Researcher: The target is small ribosomal subunit protein bS6 from Alphaproteobacteria: MSNFELVCIYKAELNKQIQNKINENVEKSINEKGGKIIDKEIWGLKDLSYPINKSKKGFYIFFQIDIDSRELAKLNNALNLEENIIRHMAIKVEKHETLPTIMAEQKTN

The starting binder is a nanobody, numbered sequentially rather than by an antibody scheme: QVQLQESGGGLVQAGGSLRLSCAASGNLSSVLLVGWYRQAPGKEREFVAAILNDGLASYADSVKGRFTISRDNAKNTVYLQMNSLKPEDTAVYYCASTSTPYWGQGTQVTVSS

Predicted starting complex, target first:
Amino acid sequence: MSNFELVCIYKAELNKQIQNKINENVEKSINEKGGKIIDKEIWGLKDLSYPINKSKKGFYIFFQIDIDSRELAKLNNALNLEENIIRHMAIKVEKHETLPTIMAEQKTN
Amino acid sequence: QVQLQESGGGLVQAGGSLRLSCAASGNLSSVLLVGWYRQAPGKEREFVAAILNDGLASYADSVKGRFTISRDNAKNTVYLQMNSLKPEDTAVYYCASTSTPYWGQGTQVTVSS
């Protein structure tokens, strides 16, 4: 088990219900590979430096996960099959910091 | 944990340019995202730009087209190139990452008309 930070970028114009279903599928894929979701955080819609799939925007969501490093390639393959995920990246970290991150959407309490 | 330090601020005329540096003390390749934020007196800290580990960047609307965030893995540094500066860009600029739960002292940028 290693600690990873995972960012996923969804197509910009998905409604909340579709976003939630993608979140559930990502979490299920992690759980099926023996991983755990420690926490998650919505970073929201952002303008991208270059277009992806002809869109200049993407919806960012951040996951703190624990998963066996050998399972990461399988997770990446599963994420590649999801049409609504236009980018994903996992980076190994030494520990998960307590949320919120610097990217968290500003909200009232 | 990776520690970050801002530098490169200064006084510049409107229309001028500055390049800010965010030097990492650890391996920058182990950091998912580095971002630049700014805070003017009496205002809340606001997002300026961020860059992912793979080089995909994002920008606030107010700086898009004028500012460019980049990373140099050889120098273990993230840069913010600021062009066409306006007095409204005057602020203390901070860099931070998903791995740093706190803000540094920042670097002052002052744009005079």

How does it sit?

Modeller: All structures and binding effects here come from computation, not measurement. The binder's CDR1 lies across the target's strands, with Leu32 against Val7, Phe62, Met89 and Ile91. In CDR2, Asp54 forms a salt bridge with target Arg87, while Leu56 and Ala57 meet the target loop around Ser49 and Tyr50. Thr98 in CDR3 hydrogen-bonds to target Glu5, and framework Tyr37 rests against target Ile102.

Researcher: Take p.Ser30Leu, p.Leu33Ile and p.Gly35Tyr, all in CDR1. Ser30 grazes target Ile91, Leu33 contacts target Trp43 and Met103, and Gly35 has no steady partner. Does this variant gain or lose affinity?

Modeller: It gains predicted affinity and becomes the running best. Tyr35 reaches target Ile102 and Met103, Ile33 keeps Trp43, and Leu30 stays peripheral. The ring probably covers greasy surface that glycine cannot, though the three replacements share the credit.

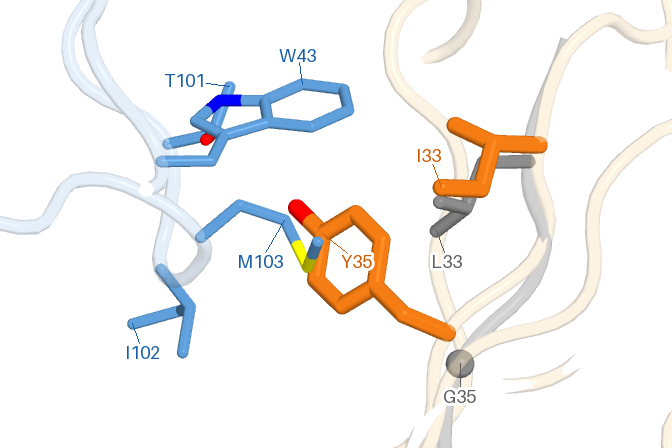
Binder p.Leu33Ile and p.Gly35Tyr near target Trp43, Ile102 and Met103, with old side chains gray, new ones orange and target residues blue. Only one of the repeated predictions is pictured each time, with dashes for its possible hydrogen bonds; only those that persist from model to model count as bonds in the text.

Researcher: Next come p.Tyr35Phe, p.Ala57Tyr and p.Thr98Ala. Tyr35 covers target Ile102 and Met103, Ala57's backbone bonds to target Ser49, and Thr98 touches target Glu5, Trp43 and Phe62. Gain, loss or neutral?

Modeller: A large predicted loss, with no reliable placement on the target. Alanine cannot make Thr98's side-chain hydrogen bond to Glu5, which may matter, but the other replacements could also be responsible.

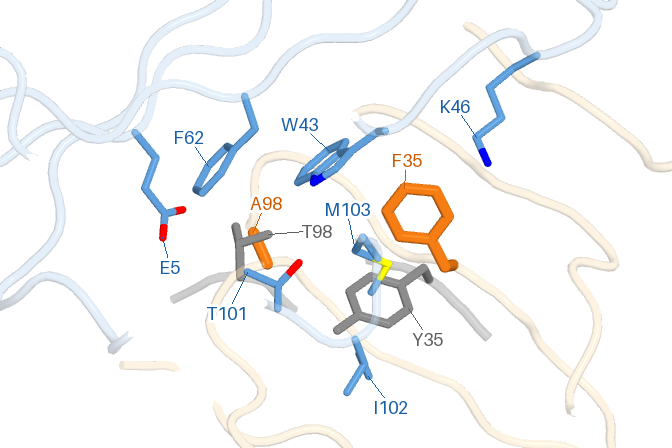
Binder p.Thr98Ala and p.Tyr35Phe with target Glu5, Trp43, Phe62, Ile102 and Met103.

Researcher: Consider p.Leu30Ser, p.Tyr35Gly and p.Thr100Ser. Leu30 and CDR3's Thr100 only brush the target, while Tyr35 lies against its Ile102 and Met103. Would this outcompete the running best?

Modeller: No, it is predicted to lose. Gly35 has no steady contact, and binder Ser99 loses a backbone hydrogen bond to target Glu5. Since both new serines are marginal, the missing ring is the likeliest cause.

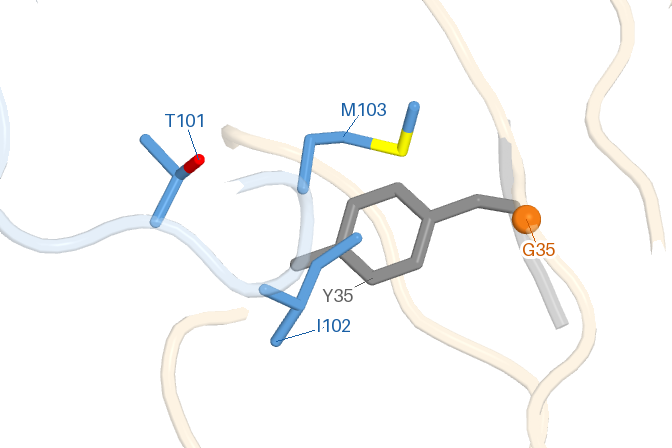
Binder p.Tyr35Gly beside target Thr101, Ile102 and Met103.

Researcher: In CDR2, Ala57 bonds to target Ser49, and Ser58 touches target Lys46. Do p.Ala57His and p.Ser58Lys weaken the hold?

Modeller: Yes, the predicted hold is greatly reduced, and the binder's position becomes uncertain. Histidine may crowd the backbone pairing, or the new lysine may be repelled by target Lys46.

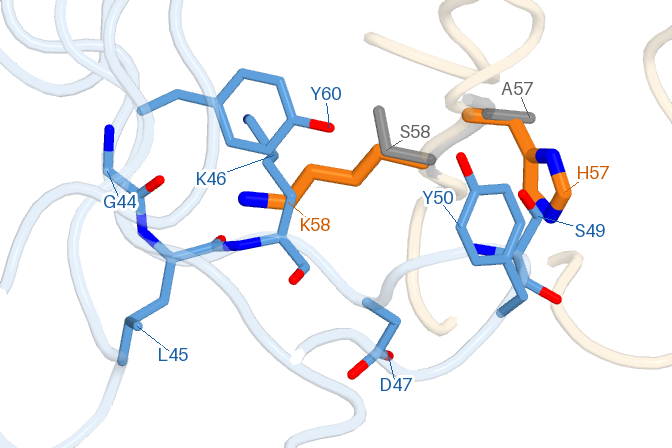
Binder p.Ser58Lys and p.Ala57His, laid onto the earlier design's pose, near target Lys46, Asp47 and Ser49.

Researcher: Leu56 nestles against target Leu48, Tyr50 and Ile52, and Ser99's backbone bonds to target Glu5. What is the likely effect of p.Leu56Glu with p.Ser99Asn?

Modeller: Likely a large loss in binding, with no trustworthy complex predicted. Burying glutamate's charge in that hydrophobic patch would be costly, although Asn99 may contribute.

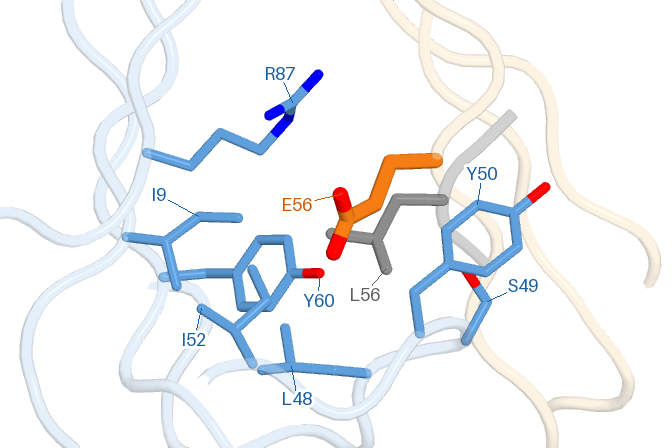
Binder p.Leu56Glu among target Leu48, Tyr50 and Ile52.

Researcher: Now p.Ile33Trp and p.Leu56Gln. Ile33 touches target Trp43, and Leu56 occupies that same patch. Does affinity rise or fall?

Modeller: Predicted affinity falls. Trp33 adds target Thr101, Ile102 and Met103, and Gln56 hydrogen-bonds to target Ser49 and Tyr50. However, position 56 loses target Ile52, binder Leu32 loses Phe62, and binder Tyr35 loses Met103. The new contacts may not repay the disturbed hydrophobic packing.

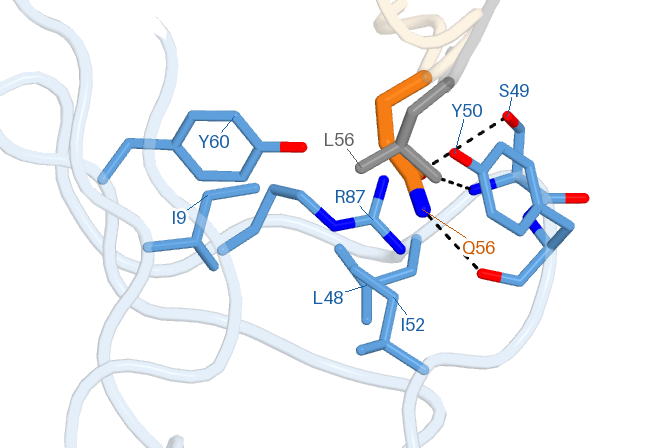
Binder p.Leu56Gln with target Leu48, Ser49, Tyr50 and Ile52.

Researcher: Tyr59 pairs its backbone with target Asp47, and Thr98 bonds to target Glu5 beside Trp43 and Phe62. How would you label p.Tyr59His with p.Thr98Arg?

Modeller: A large predicted loss, leaving the binding arrangement unresolved. Arginine could in principle pair with Glu5, but may be too long for threonine's niche. The effect of His59 cannot be separated out.

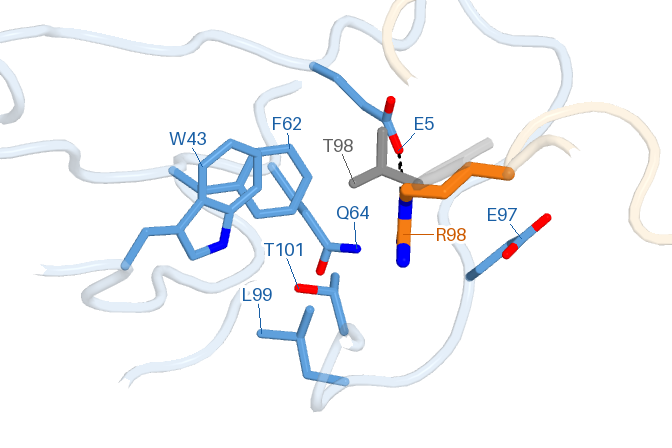
Binder p.Thr98Arg near target Glu5, Trp43 and Phe62.

Researcher: Leu30 skims target Ile91 and Lys92, and Ser58 touches target Lys46. Would a variant with p.Leu30Phe and p.Ser58Trp outcompete the running best?

Modeller: Yes, it is predicted to, and both replacements carry forward. Trp58 spans target Trp43, Lys46, Tyr60 and Met103, while Phe30 remains at the edge. The broad indole ring probably drives the gain by covering aromatic and aliphatic surface beyond serine's reach.

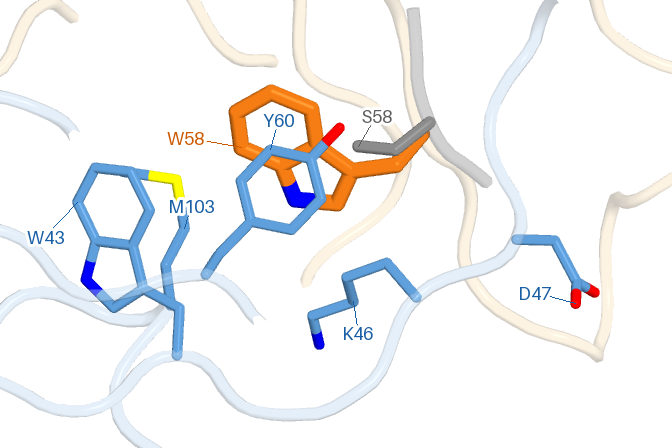
Binder p.Ser58Trp with target Trp43, Lys46, Tyr60 and Met103.

Researcher: In CDR2, Leu52 contacts target Val7, and Leu56 contacts target Leu48 and Tyr50. Do p.Leu52Val and p.Leu56Arg reduce the hold?

Modeller: Yes, sharply in the prediction, which finds no dependable fit. Valine shortens a hydrophobic contact, while arginine brings charge to a greasy patch near target Arg87. Either could be responsible.

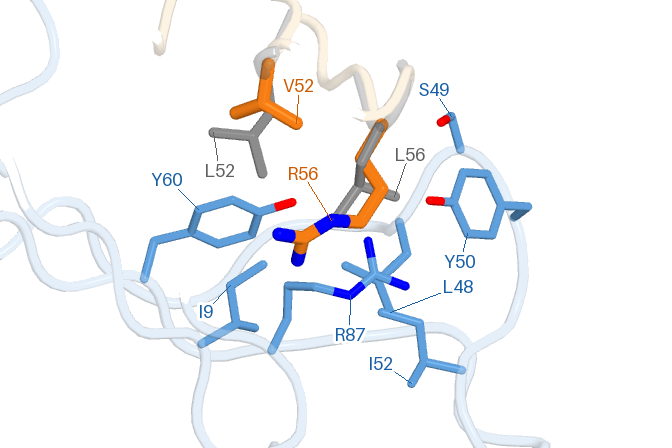
Binder p.Leu56Arg and p.Leu52Val, laid onto the earlier design's pose, near target Leu48, Tyr50 and Arg87.

Researcher: What should I expect from p.Asn53Leu, p.Leu56Met and p.Ala57Thr? Asn53 touches target Met89 and Ile91, Leu56 meets target Leu48 and Tyr50, and Ala57 bonds to target Ser49 through its backbone.

Modeller: Likely a gain in binding, and this becomes the running best. Met56 contacts target Leu48, Ser49, Tyr50 and Ile52. Thr57 bonds to Ser49 through both backbone and side chain, and binder Asp54 gains a backbone bond to Tyr50. Leu53 only grazes Ile91, so flexible methionine and threonine's hydroxyl seem the likelier contributors, though neither is isolated.

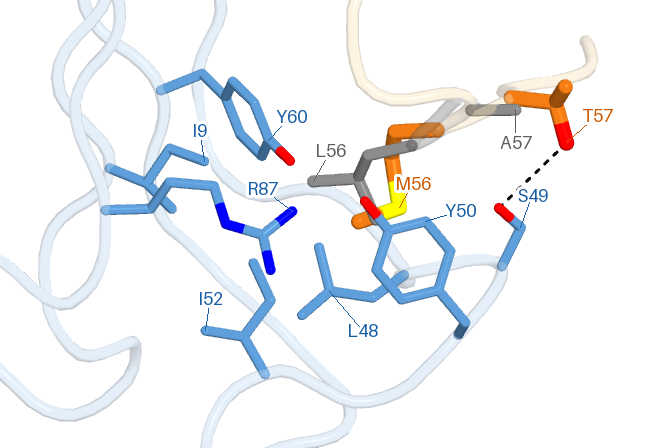
Binder p.Leu56Met and p.Ala57Thr against target Leu48, Ser49, Tyr50 and Ile52.

Researcher: Take p.Tyr35Phe, p.Asp54Lys and p.Ser99Glu. Tyr35 covers target Ile102 and Met103, Asp54 engages target Arg87, Tyr50 and Met89, and Ser99 touches target Val93. Is affinity gained or lost?

Modeller: Much predicted affinity is lost, and no convincing complex emerges. Lys54 would replace a salt bridge with repulsion, and Glu99 would sit near target Glu5 and Glu97. Phe35 again has company, so the value of tyrosine's hydroxyl remains unclear.

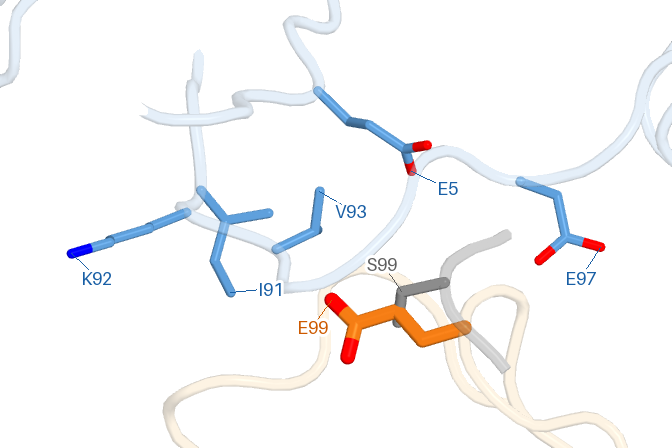
Binder p.Ser99Glu near target Glu5, Val93 and Glu97.

Researcher: Leu32 sits among target Val7, Phe62, Met89 and Ile91, and CDR2's Ala50 touches target Met103. Is p.Leu32Tyr with p.Ala50Leu a gain, a loss or neutral?

Modeller: A large predicted loss. Tyr32 keeps three of those partners but not Phe62. Leu50 still touches Met103, while binder Tyr35 no longer does. The larger side chains may both be disturbing a close fit.

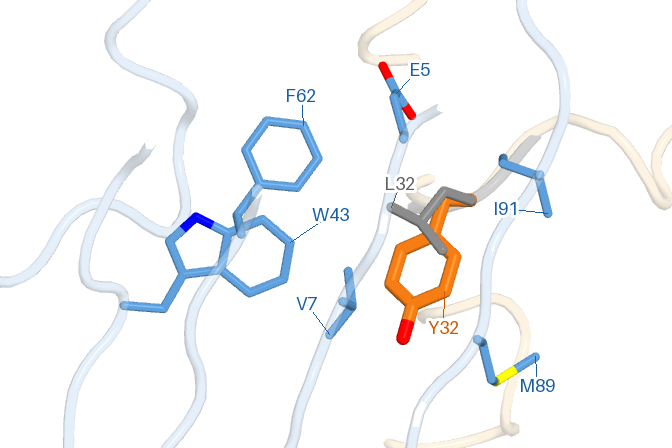
Binder p.Leu32Tyr among target Val7, Phe62, Met89 and Ile91.

Researcher: Met56 lies along the target loop from Leu48 to Ile52, and Thr98 bonds to target Glu5. Would p.Met56Phe with p.Thr98Lys beat the running best?

Modeller: No, it is predicted to lose badly, without a settled position. A rigid ring may fit the loop less well than methionine, and lysine may overfill threonine's niche despite its complementary charge.

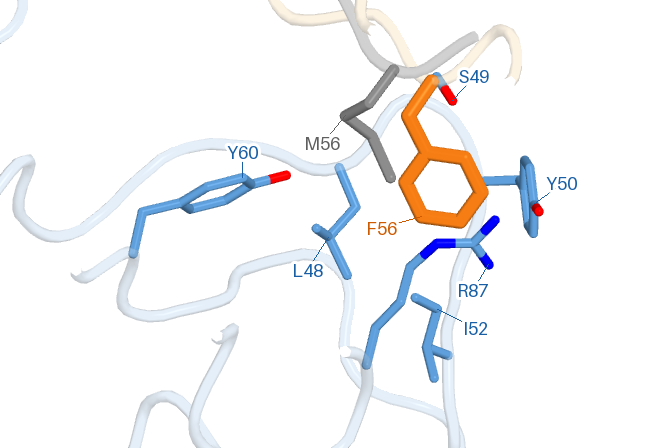
Binder p.Met56Phe beside target Leu48, Tyr50 and Ile52.

Researcher: Now p.Leu32Tyr comes with p.Gly55Arg. Leu32 fills its site on the target's strands, and CDR2's Gly55 brushes target Ser49 and Tyr50. Does the hold suffer?

Modeller: Yes, the modelled hold is far weaker. Tyr32 trades target Phe62 for Trp43, and Arg55 stays marginal. These small contact changes don't explain so large a drop, but two such results with Tyr32 suggest its polar-tipped ring suits the site poorly.

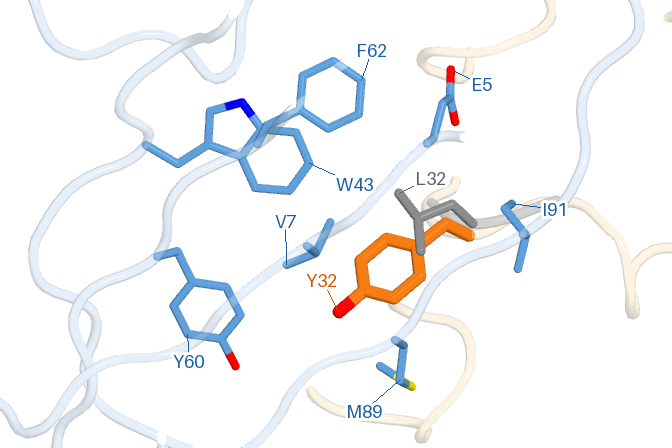
Binder p.Leu32Tyr with target Val7, Trp43, Phe62, Met89 and Ile91.

Researcher: What is the likely effect of p.Leu32Phe with p.Ile33Asp? Leu32 has those same neighbours, and Ile33 contacts target Trp43 and Met103.

Modeller: Likely a large loss in binding, with the placement left in doubt. Aspartate would bring charge against hydrophobic side chains, and phenylalanine may be too bulky for leucine's site.

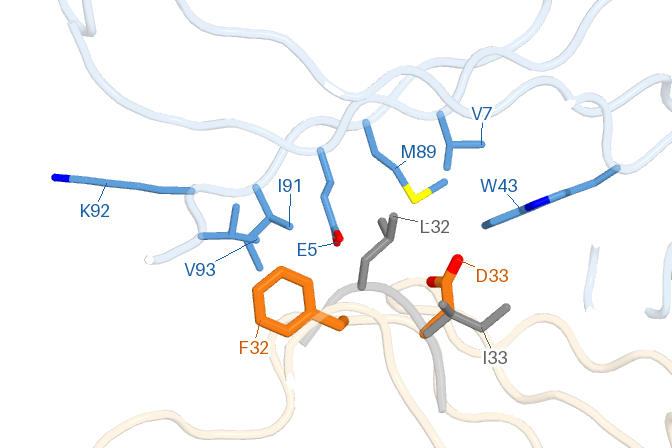
Binder p.Leu32Phe and p.Ile33Asp, laid onto the earlier design's pose, near target Val7, Trp43, Met89 and Ile91.

Researcher: Ile33 meets target Trp43 and Met103, and Leu53 skims target Ile91. Do p.Ile33Leu and p.Leu53Asp raise or lower affinity?

Modeller: They lower predicted affinity. Leu33 and binder Trp58 both lose target Trp43, and binder Tyr35 loses Met103, while Asp53 stays peripheral. Isoleucine's branching may support this cluster better, though the new charge could also matter.

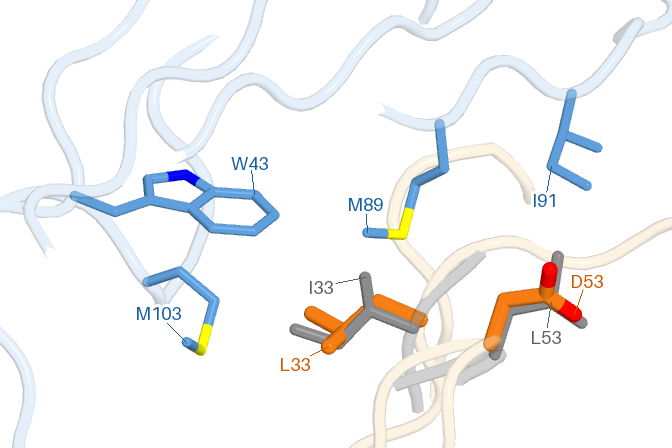
Binder p.Ile33Leu and p.Leu53Asp with target Trp43, Met89, Ile91 and Met103.

Researcher: Consider p.Leu32Ala, p.Gly55Lys and p.Thr57Val. Leu32 contacts target Val7, Phe62, Met89 and Ile91, Gly55 brushes target Ser49 and Tyr50, and Thr57 bonds to Ser49. Gain, loss or neutral?

Modeller: A large predicted loss, with no credible docking. Alanine would leave a hydrophobic gap, valine lacks threonine's hydroxyl, and lysine restricts a backbone that glycine leaves flexible. Their shares are unknown.

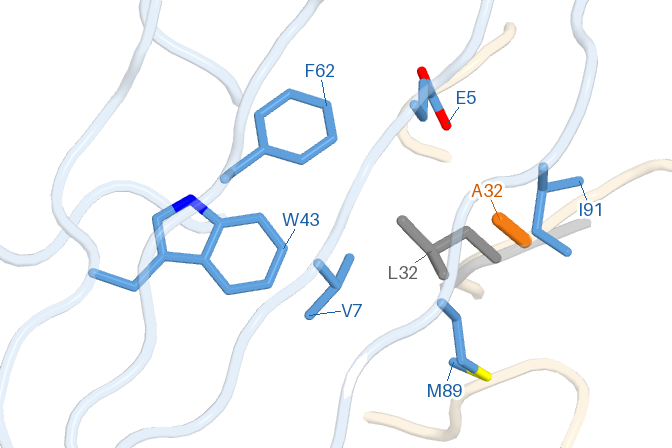
Binder p.Leu32Ala among target Val7, Phe62, Met89 and Ile91.

Researcher: Which design is best overall?

Modeller: The one carrying p.Ser30Phe, p.Leu33Ile, p.Gly35Tyr, p.Asn53Leu, p.Leu56Met, p.Ala57Thr and p.Ser58Trp. It is predicted to bind far better than the start, with a confidently modelled interface: QVQLQESGGGLVQAGGSLRLSCAASGNLSFVLIVYWYRQAPGKEREFVAAILLDGMTWYADSVKGRFTISRDNAKNTVYLQMNSLKPEDTAVYYCASTSTPYWGQGTQVTVSS

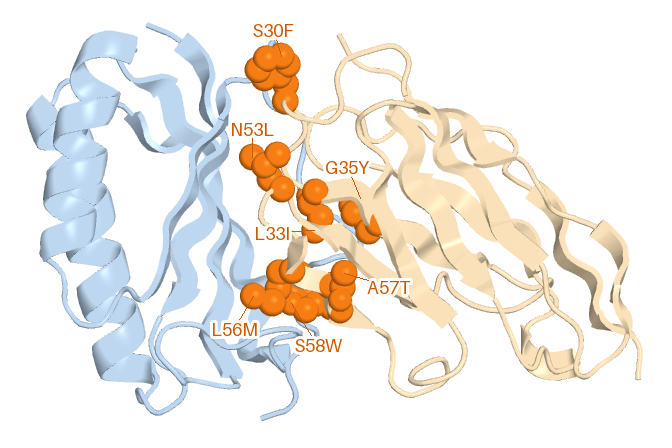
The whole final complex, with the target pale blue, the binder pale orange and side chains that differ from the start as orange spheres.

Researcher: What does this target want from a binder?

Modeller: The predictions favor hydrophobic coverage secured by a few polar contacts. On the binder, that means leucine at 32 against target Val7, Phe62, Met89 and Ile91, and Ile33, Tyr35 and Trp58 over the surface formed by target Trp43, Tyr60, Ile102 and Met103. Framework Tyr37, Arg45 and Phe47 help cover Ile102.

Along the target's Leu48 to Ile52 loop, they favor a flexible nonpolar side chain such as Met56, with a compact hydrogen-bonding residue such as Thr57 facing Ser49. They also favor keeping Asp54 paired with target Arg87 and Thr98 with target Glu5. Binder positions 30 and 53 contribute little direct contact.

The changes to avoid appear to be charge at binder positions 33 or 56, rings or alanine at 32, bulk at 57, charge reversal at 54, and long basic side chains or alanine at 98. Every variant combines replacements, so these single-position preferences remain inferences.